# A minibinder against a UpxY family transcription antiterminator

A tyrosine on a helix marked our site, with a leucine, a serine and charged residues around it. It belonged to the target, a UpxY family transcription antiterminator from Chitinophagaceae, and facing it was a minibinder of 63 residues. Every structure and outcome here was predicted by computer, and none was tested experimentally.

The target sequence: MSISVNGWYVVYTKPRHEKKVAAFLSTLNIVNFLPTARILRAWKDRKKFIDAPLFPSYLFIYLEDLETYYRVLSLEAVLYYVKTGKEVVKVKEDVIHSIRLVTQQTSNIDIEVSDDYFLPGKQLMIKDGILCGLVCEVVEVKGERKFLVRVNMLQKNILVAVSGEYLDSIAL

The starting binder: SEFERMERHINKLIKKIKSKKVRKRSREYLKEQNIAPLFKLMYKHLDEENRKKAYKTFSAYPQ

Computed backbone of the complex, before any changes:
Amino acid sequence: MSISVNGWYVVYTKPRHEKKVAAFLSTLNIVNFLPTARILRAWKDRKKFIDAPLFPSYLFIYLEDLETYYRVLSLEAVLYYVKTGKEVVKVKEDVIHSIRLVTQQTSNIDIEVSDDYFLPGKQLMIKDGILCGLVCEVVEVKGERKFLVRVNMLQKNILVAVSGEYLDSIAL
Amino acid sequence: SEFERMERHINKLIKKIKSKKVRKRSREYLKEQNIAPLFKLMYKHLDEENRKKAYKTFSAYPQ
């Protein structure tokens, strides 16, 4: 385990227990973040919107001390802390902030999670508009420009598609 | 020596686990210094009194 405890970490939970663990941790005043996306799900003879975890089984947790680390780990539905190699990963604050920004947006912002590899490019911060403060890269996917938010500890990327109108209205 | 002292405390707690298979697995994790899985396994199989001792012991364990 990393010795510097203060910061964001990721736990892997039992499948479909993400919301339950997040709610329980909140009752213990343990700061946590479960990013969700609104998806359209087929249900019998119609479709229904649901809020599904953006990264199934993963939950971001803010730890302040080793005591809280073990308190979280003691929960049956918490399986392990995510590692890179042998080290427990500490998530940078700007990554957490970027995920919040893209998952809190509603109209004109379409997001998807991708496992695809993207060559490292120039990182920038959006300075204007509803995505002000987003740390991202600009990539082209199937002829469309998108913002790329890397979530490397999960080997995932968030691709953000915005309207041409929005792109014309912001400073990059 | 600090690790050896913590290891002795952890070994005492392992002996409180009723399952022979779980004790063996716990000792394997301890030898590998695979501390988080060790804690998780022990916590699951210890009674309430010894869970409190495990919590205290592991929370004081430097990584």

Let us begin with that tyrosine, the target's Tyr70. Binder residue Phe39 met it from helix 3, and Tyr55 and Phe58 met it from helix 4. Nearby, the binder's Lys40 hydrogen-bonded to the target backbone, and its Tyr43 rested against target Ser74. Each trial altered the current lead, meaning the best design so far, and was compared with it.

## Helices 3 and 4 and the chain ends

The first trial, p.Ile35Glu/p.Phe39Tyr/p.Tyr55Phe, scored far above the starting design. On helix 3, Tyr39 kept the old ring's packing against target Tyr70, Leu73 and Ser74 and added a hydrogen bond to Ser74. On helix 4, Phe55 gave up a hydrogen bond to the backbone of target Glu67, packing against that residue as well as Tyr70 and Arg71. Glu35, like the isoleucine before it, only grazed target Tyr70, though it also brushed Met1 and Ser2. No substitution could take the credit alone, and all three were carried forward.

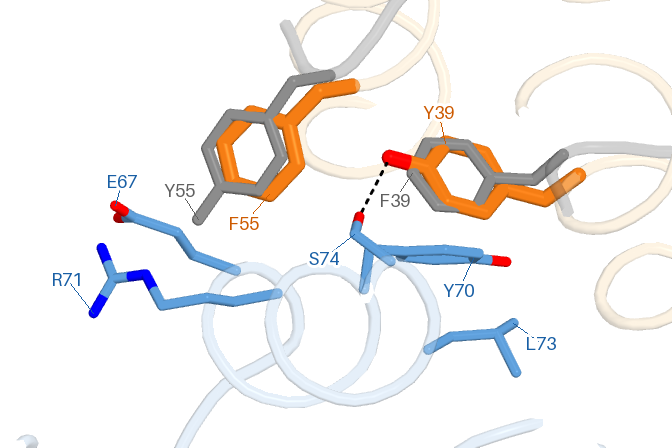
Binder substitutions p.Tyr55Phe/p.Phe39Tyr, with old side chains in gray, new ones in orange, and target Glu67, Tyr70, Arg71, Leu73 and Ser74 in blue. Here and below, any dashes link polar atoms that lie close in one sampled model; the text counts only contacts that most of the models share.

With p.Glu35Leu/p.Pro62Lys, predicted affinity decreased sharply. Both positions had been peripheral, with Pro62 in the binder's tail just reaching target Leu66. The variant could not be placed reliably on the target, so there were no new contacts to inspect. Proline restricts the backbone, and removing it may have loosened the tail.

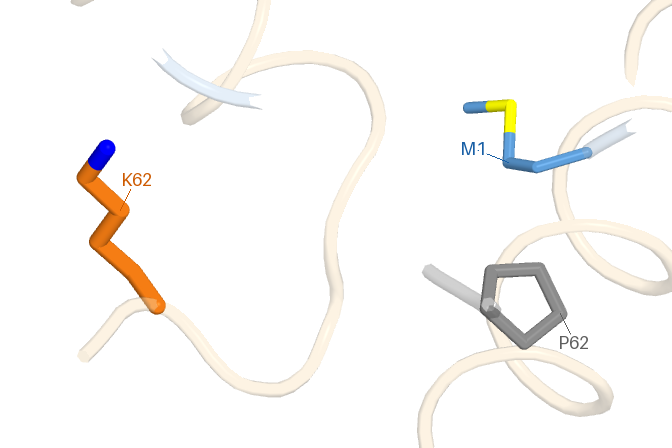
The p.Pro62Lys substitution near target Met1, with the variant overlaid on the lead's pose.

Next, p.Ser1Gln/p.Tyr43Ser/p.Pro62Lys scored far below the current lead. The binder's Ser1 had made no lasting contact, but Tyr43 had covered target Ser74, which a small serine would struggle to do. With the binding position now uncertain, either the lost ring or the lost proline was a plausible cause.

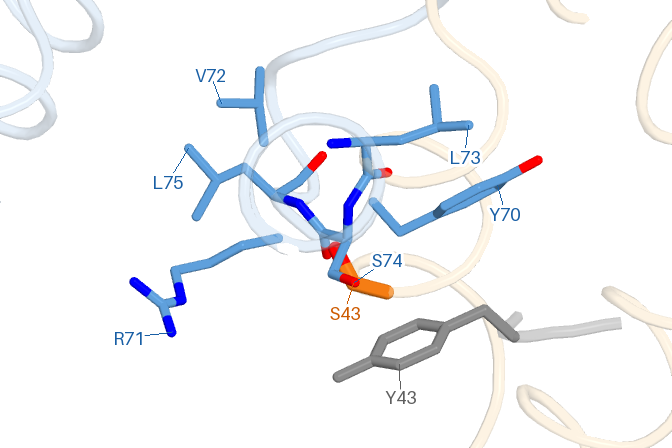
The p.Tyr43Ser substitution, overlaid on the lead's pose beside target residues Tyr70 through Leu75.

## Around target Tyr70 and Lys83

The single substitution p.Phe55Leu left predicted affinity about the same. Leucine packed against target Glu67, Tyr70 and Arg71 as phenylalanine had, suggesting that a hydrophobic side chain could serve here without a ring. Elsewhere, binder Ser59 gained packing against target Glu67, while binder Asn34 lost its hydrogen bond to target Lys83. The lead kept Phe55.

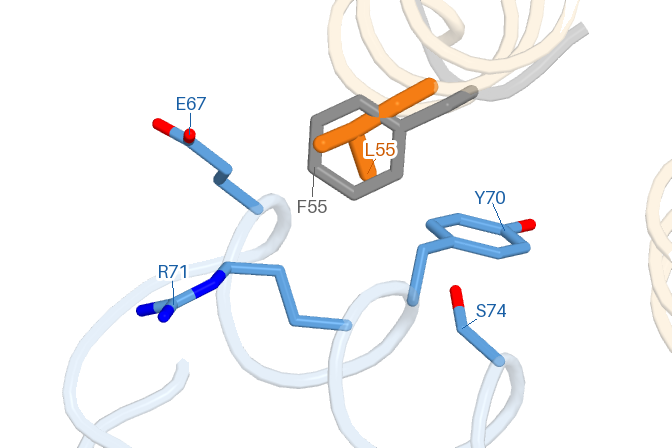
The p.Phe55Leu substitution among target Glu67, Tyr70, Arg71 and Ser74.

Removing a hydroxyl through p.Tyr39Phe was predicted to weaken binding. The ring still lay against target Tyr70, Leu73 and Ser74, but the hydrogen bond to Ser74 was gone. That bond appeared useful in this particular lead, and Tyr39 stayed.

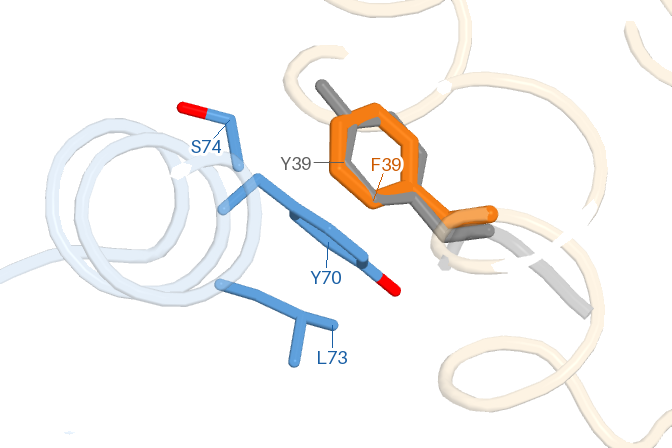
The p.Tyr39Phe substitution against target Tyr70, Leu73 and Ser74.

Under p.Asn34Val/p.Lys40Phe/p.Phe58Met, the modelled interface deteriorated badly, and no dependable arrangement emerged. In the lead, the loop residue Asn34 had bonded to target Lys83, Phe58 had leaned on target Tyr70, and Lys40 had bonded to the backbone of target Leu73, Leu75 and Val78. Lysine's ammonium group suits the carbonyls left exposed where a helix ends, whereas phenylalanine offers them no donor. That mismatch probably contributed, although it was not isolated.

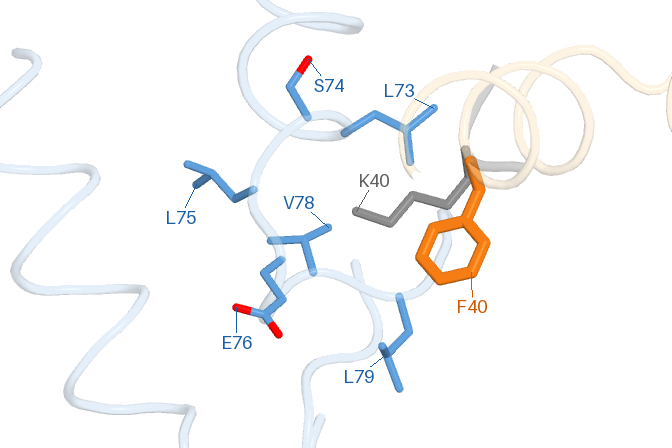
The p.Lys40Phe substitution, overlaid on the lead's pose near target Leu73, Leu75 and Val78.

The p.Asn34Asp variant scored level with the current lead. A salt bridge to target Lys83 replaced the hydrogen bond from this binder loop. The cost of drawing charges out of water may have offset their attraction, and Asn34 was retained.

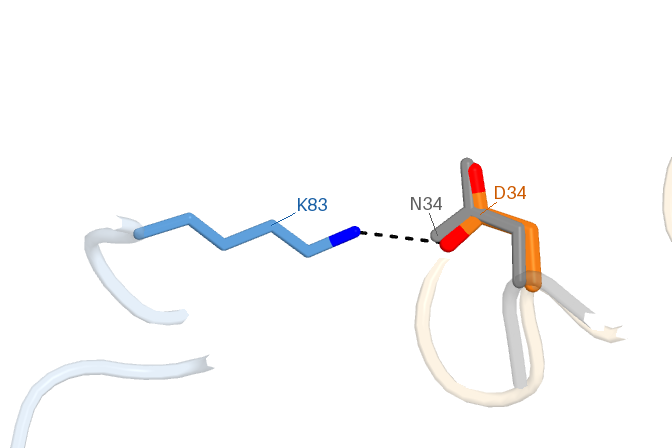
The p.Asn34Asp substitution opposite target Lys83.

Predicted affinity fell steeply with p.Tyr39Val/p.Lys40Glu/p.Tyr43Asn. Helix 3 lost the rings that had flanked target Ser74, and a negative side chain replaced the lysine that had bonded to the target backbone. Poorer packing and repulsion from carbonyl oxygens were both reasonable inferences, but the complex was too uncertain to confirm either.

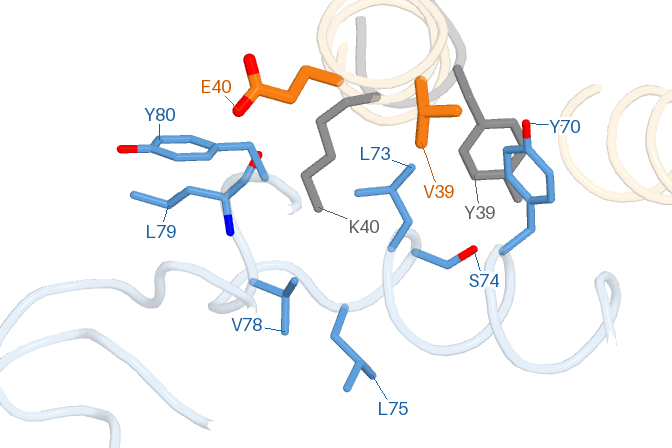
The p.Lys40Glu/p.Tyr39Val substitutions, overlaid on the lead's pose near target Tyr70, Leu73, Ser74, Leu75 and Val78.

## Helix 2, outside the contact surface

A charge reversal on the binder's helix 2, p.Glu28Lys, scored far below the current lead. Neither glutamate nor lysine touched the target consistently, so the contacts did not explain the result. An effect on the binder's own fold or overall charge was possible.

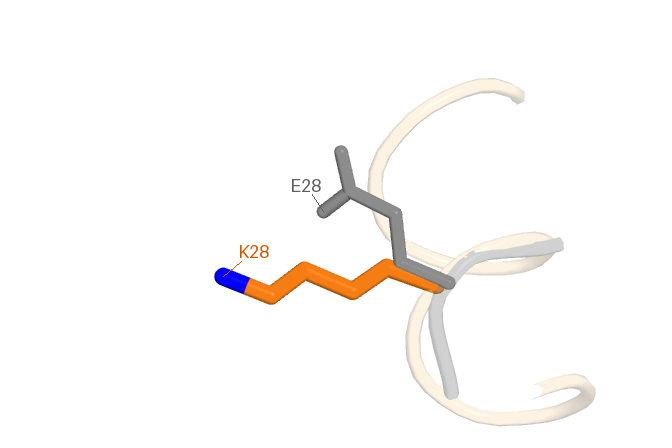
The p.Glu28Lys substitution, with no target residue near enough to be drawn.

## The face shared by helices 3 and 4

The pair p.Tyr39Phe/p.Phe58Ser was predicted to weaken binding greatly, and left the binder without a clear placement. The change at position 39 had caused a smaller decline alone. The additional damage therefore pointed to position 58, where serine presumably could not replace a broad ring against target Tyr70.

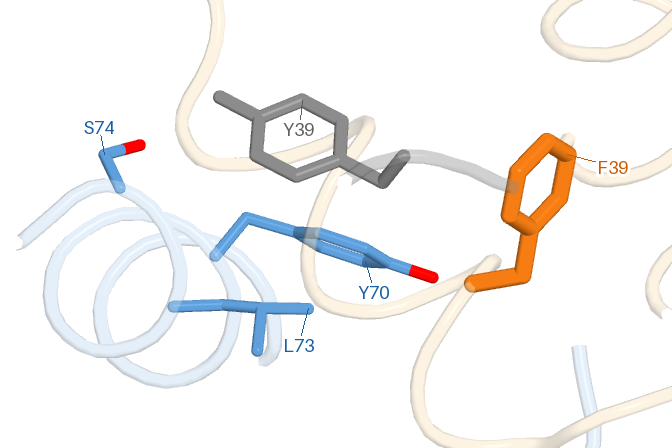
The p.Tyr39Phe substitution, with this variant overlaid on the lead's pose beside target Tyr70, Leu73 and Ser74.

When helix 4 received p.Phe55Met/p.Phe58Tyr/p.Ser59Glu, the modelled interface deteriorated severely. Both phenylalanines had packed against target Tyr70, and Ser59 had skimmed target Leu66, Glu67 and Tyr70. The new glutamate might have repelled Glu67, or the hydroxyl at position 58 might have fitted poorly. Without a trustworthy structure, these remained guesses.

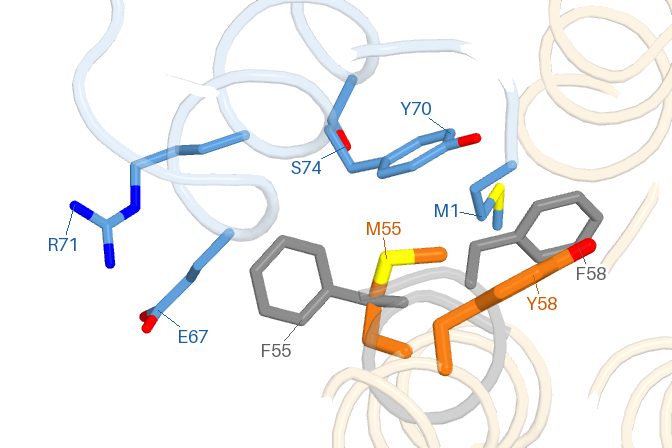
The p.Phe55Met/p.Phe58Tyr substitutions, overlaid on the lead's pose near target Glu67, Tyr70 and Arg71.

The trial of p.Lys40Glu/p.Phe55Met/p.Phe58Val brought a large decrease in predicted affinity. It removed the binder's donor to the target backbone around Leu75, along with both helix 4 rings facing target Tyr70. No convincing complex formed in the model, perhaps because polar and hydrophobic contacts were disturbed together.

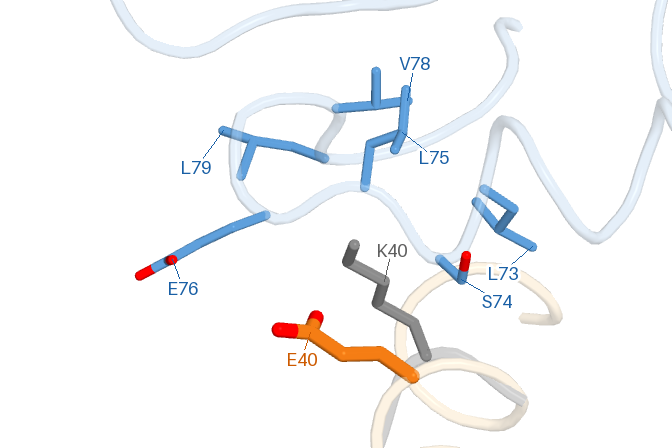
The p.Lys40Glu substitution beside target Leu73, Leu75, Glu76 and Val78.

Back on helix 3, p.Glu35Asp/p.Ala36Ile/p.Tyr43Trp scored far below the current lead. Glu35 had made only glancing contacts, while Ala36 had sat against target Tyr69 and Tyr43 against target Ser74. The new contacts could not be resolved. Isoleucine and tryptophan may have been too bulky, and aspartate generally supports a helix less well than glutamate.

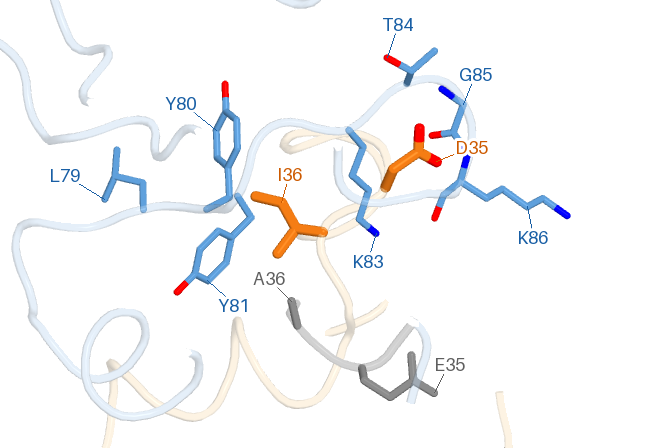
The p.Glu35Asp/p.Ala36Ile substitutions, overlaid on the lead's pose near target Leu79, Tyr80, Tyr81 and Lys83.

For p.Phe55Tyr/p.Phe58Trp/p.Tyr61Phe, the prediction was much weaker binding, with no settled orientation. The binder's Tyr61 had only brushed target Leu66 from the tail, whereas the other substitutions enlarged side chains already touching target Tyr70. Crowding or added polarity there could have been responsible.

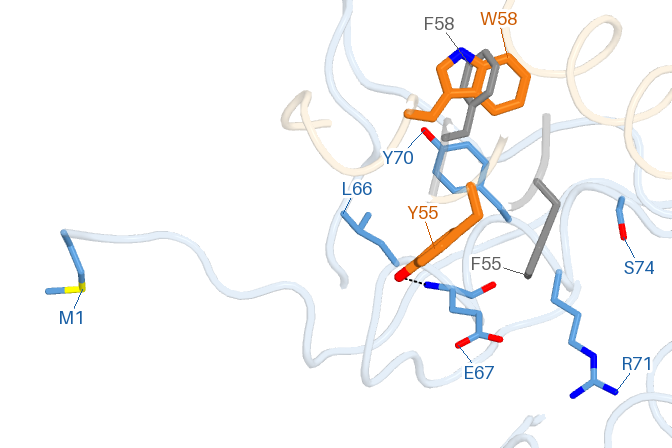
The p.Phe55Tyr/p.Phe58Trp substitutions near target Leu66, Glu67, Tyr70 and Arg71.

With p.Tyr39Phe/p.Phe55Leu, the modelled interface improved, and this variant became the current lead. Phe39 kept its packing against target Tyr70, Leu73 and Ser74 without the hydrogen bond. Leu55 packed against target Tyr70 and Arg71, while binder Ser59 took over the contact with Glu67. Binder Asn34 again lost its bond to target Lys83.

Recall that, separately, one of these substitutions had been unfavorable and the other neutral. The contacts did not fully explain the reversal, since the Ser59 contact had also appeared with Leu55 alone. Both positions touched target Tyr70, so the better side chain at one may have depended on its partner at the other.

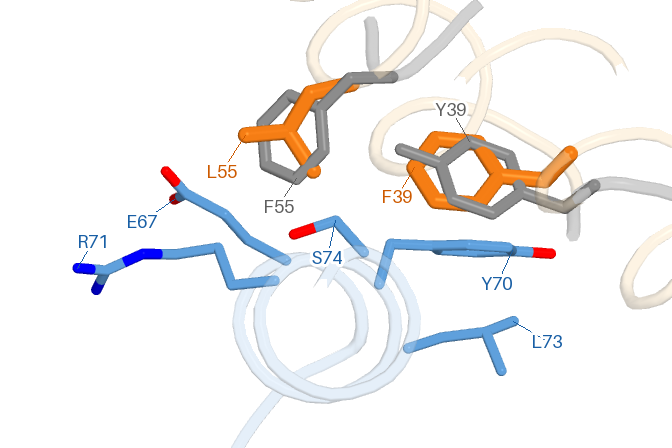
The p.Tyr39Phe/p.Phe55Leu substitutions with target Glu67, Tyr70, Arg71, Leu73 and Ser74.

From this lead, p.Phe39His decreased predicted affinity drastically. Phenylalanine had spanned target Tyr70, Leu73 and Ser74, but the histidine variant found no reliable position. Because only one residue changed, we could infer that a smaller, more polar ring suited this patch poorly.

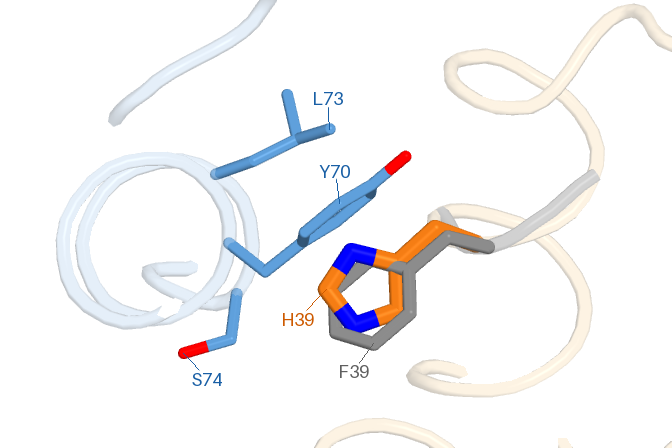
The p.Phe39His substitution, overlaid on the lead's pose against target Tyr70, Leu73 and Ser74.

The combination p.Phe39Trp/p.Leu55Tyr scored far below the current lead. The old side chains had shared target Tyr70, and both replacements were larger. They may have overfilled the space around it, though the binder's placement was too doubtful to show a clash.

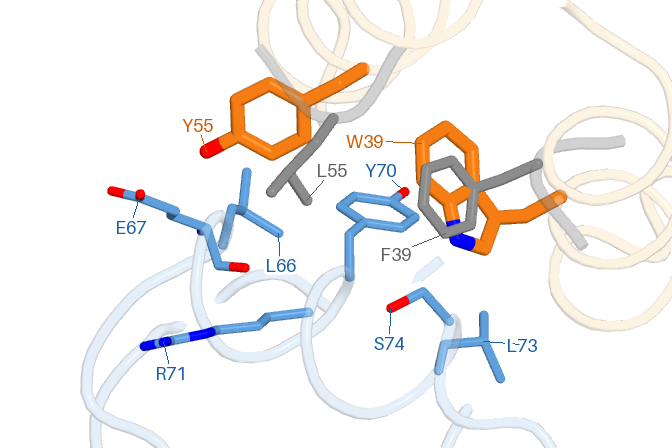
The p.Phe39Trp/p.Leu55Tyr substitutions near target Glu67, Tyr70, Arg71, Leu73 and Ser74.

## The rim and the outer surface

At binder position 35, p.Glu35Leu was predicted to strengthen binding and was carried forward. Leucine only grazed target Tyr70, as glutamate had, so the contacts offered little explanation. A helix-favoring, uncharged residue may have suited the rim in this lead. The result also cast suspicion on Lys62 in the earlier pairing with Leu35, although the surrounding design had changed since then.

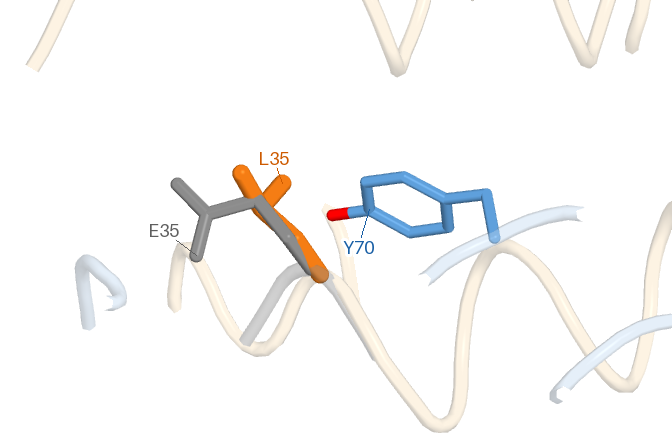
The p.Glu35Leu substitution beside target Tyr70.

On helix 4, p.Asn50Asp made no appreciable difference to predicted affinity. Neither side chain held a contact with the target, and the lead kept Asn50.

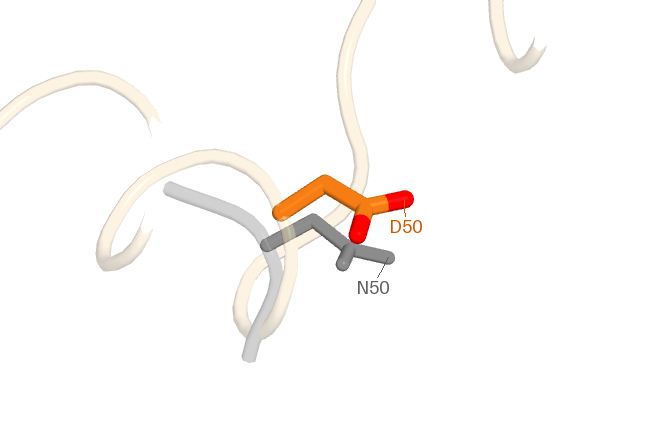
The p.Asn50Asp substitution, with no target residue within drawing range.

## The interface as a whole

The best design overall was the lead produced by p.Glu35Leu: SEFERMERHINKLIKKIKSKKVRKRSREYLKEQNLAPLFKLMYKHLDEENRKKALKTFSAYPQ

It scored far above the start, and its interface was predicted with confidence. Position 39 had returned to phenylalanine, so the net change was just p.Ile35Leu/p.Tyr55Leu.

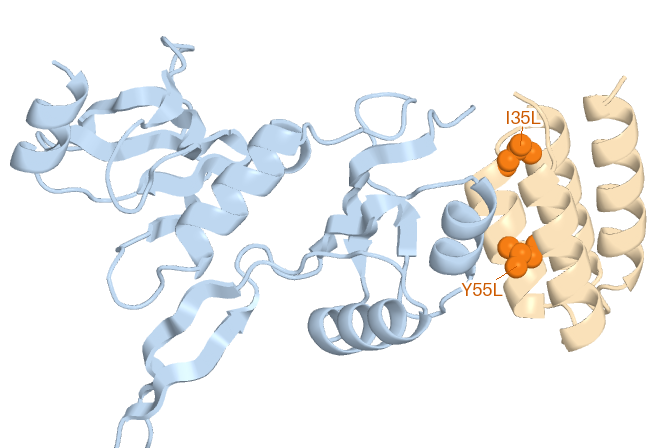
The final complex, with the target in pale blue, the binder in pale orange, and side chains that differ from the start as orange spheres.

So what did this target want? The predictions favored hydrophobic side chains around its Tyr70, supplied by the binder's Phe39, Leu55 and Phe58. Positions 39 and 55 were best chosen together: tyrosine at 39 was preferred alongside Phe55, but phenylalanine with Leu55 did better still. At the rim, the binder's Leu35 then outperformed glutamate.

The favored design also kept Lys40 bonded to the target backbone at Leu73, Leu75 and Val78, Tyr43 over target Ser74, and a small Ser59 against target Glu67. Support for these binder residues was less direct, because each was replaced only in combination.

The predictions argued against histidine at binder position 39, serine at 58 and lysine at 28. More tentatively, they disfavored bulkier rings around target Tyr70 and the loss of the binder's Lys40, Tyr43 or Pro62.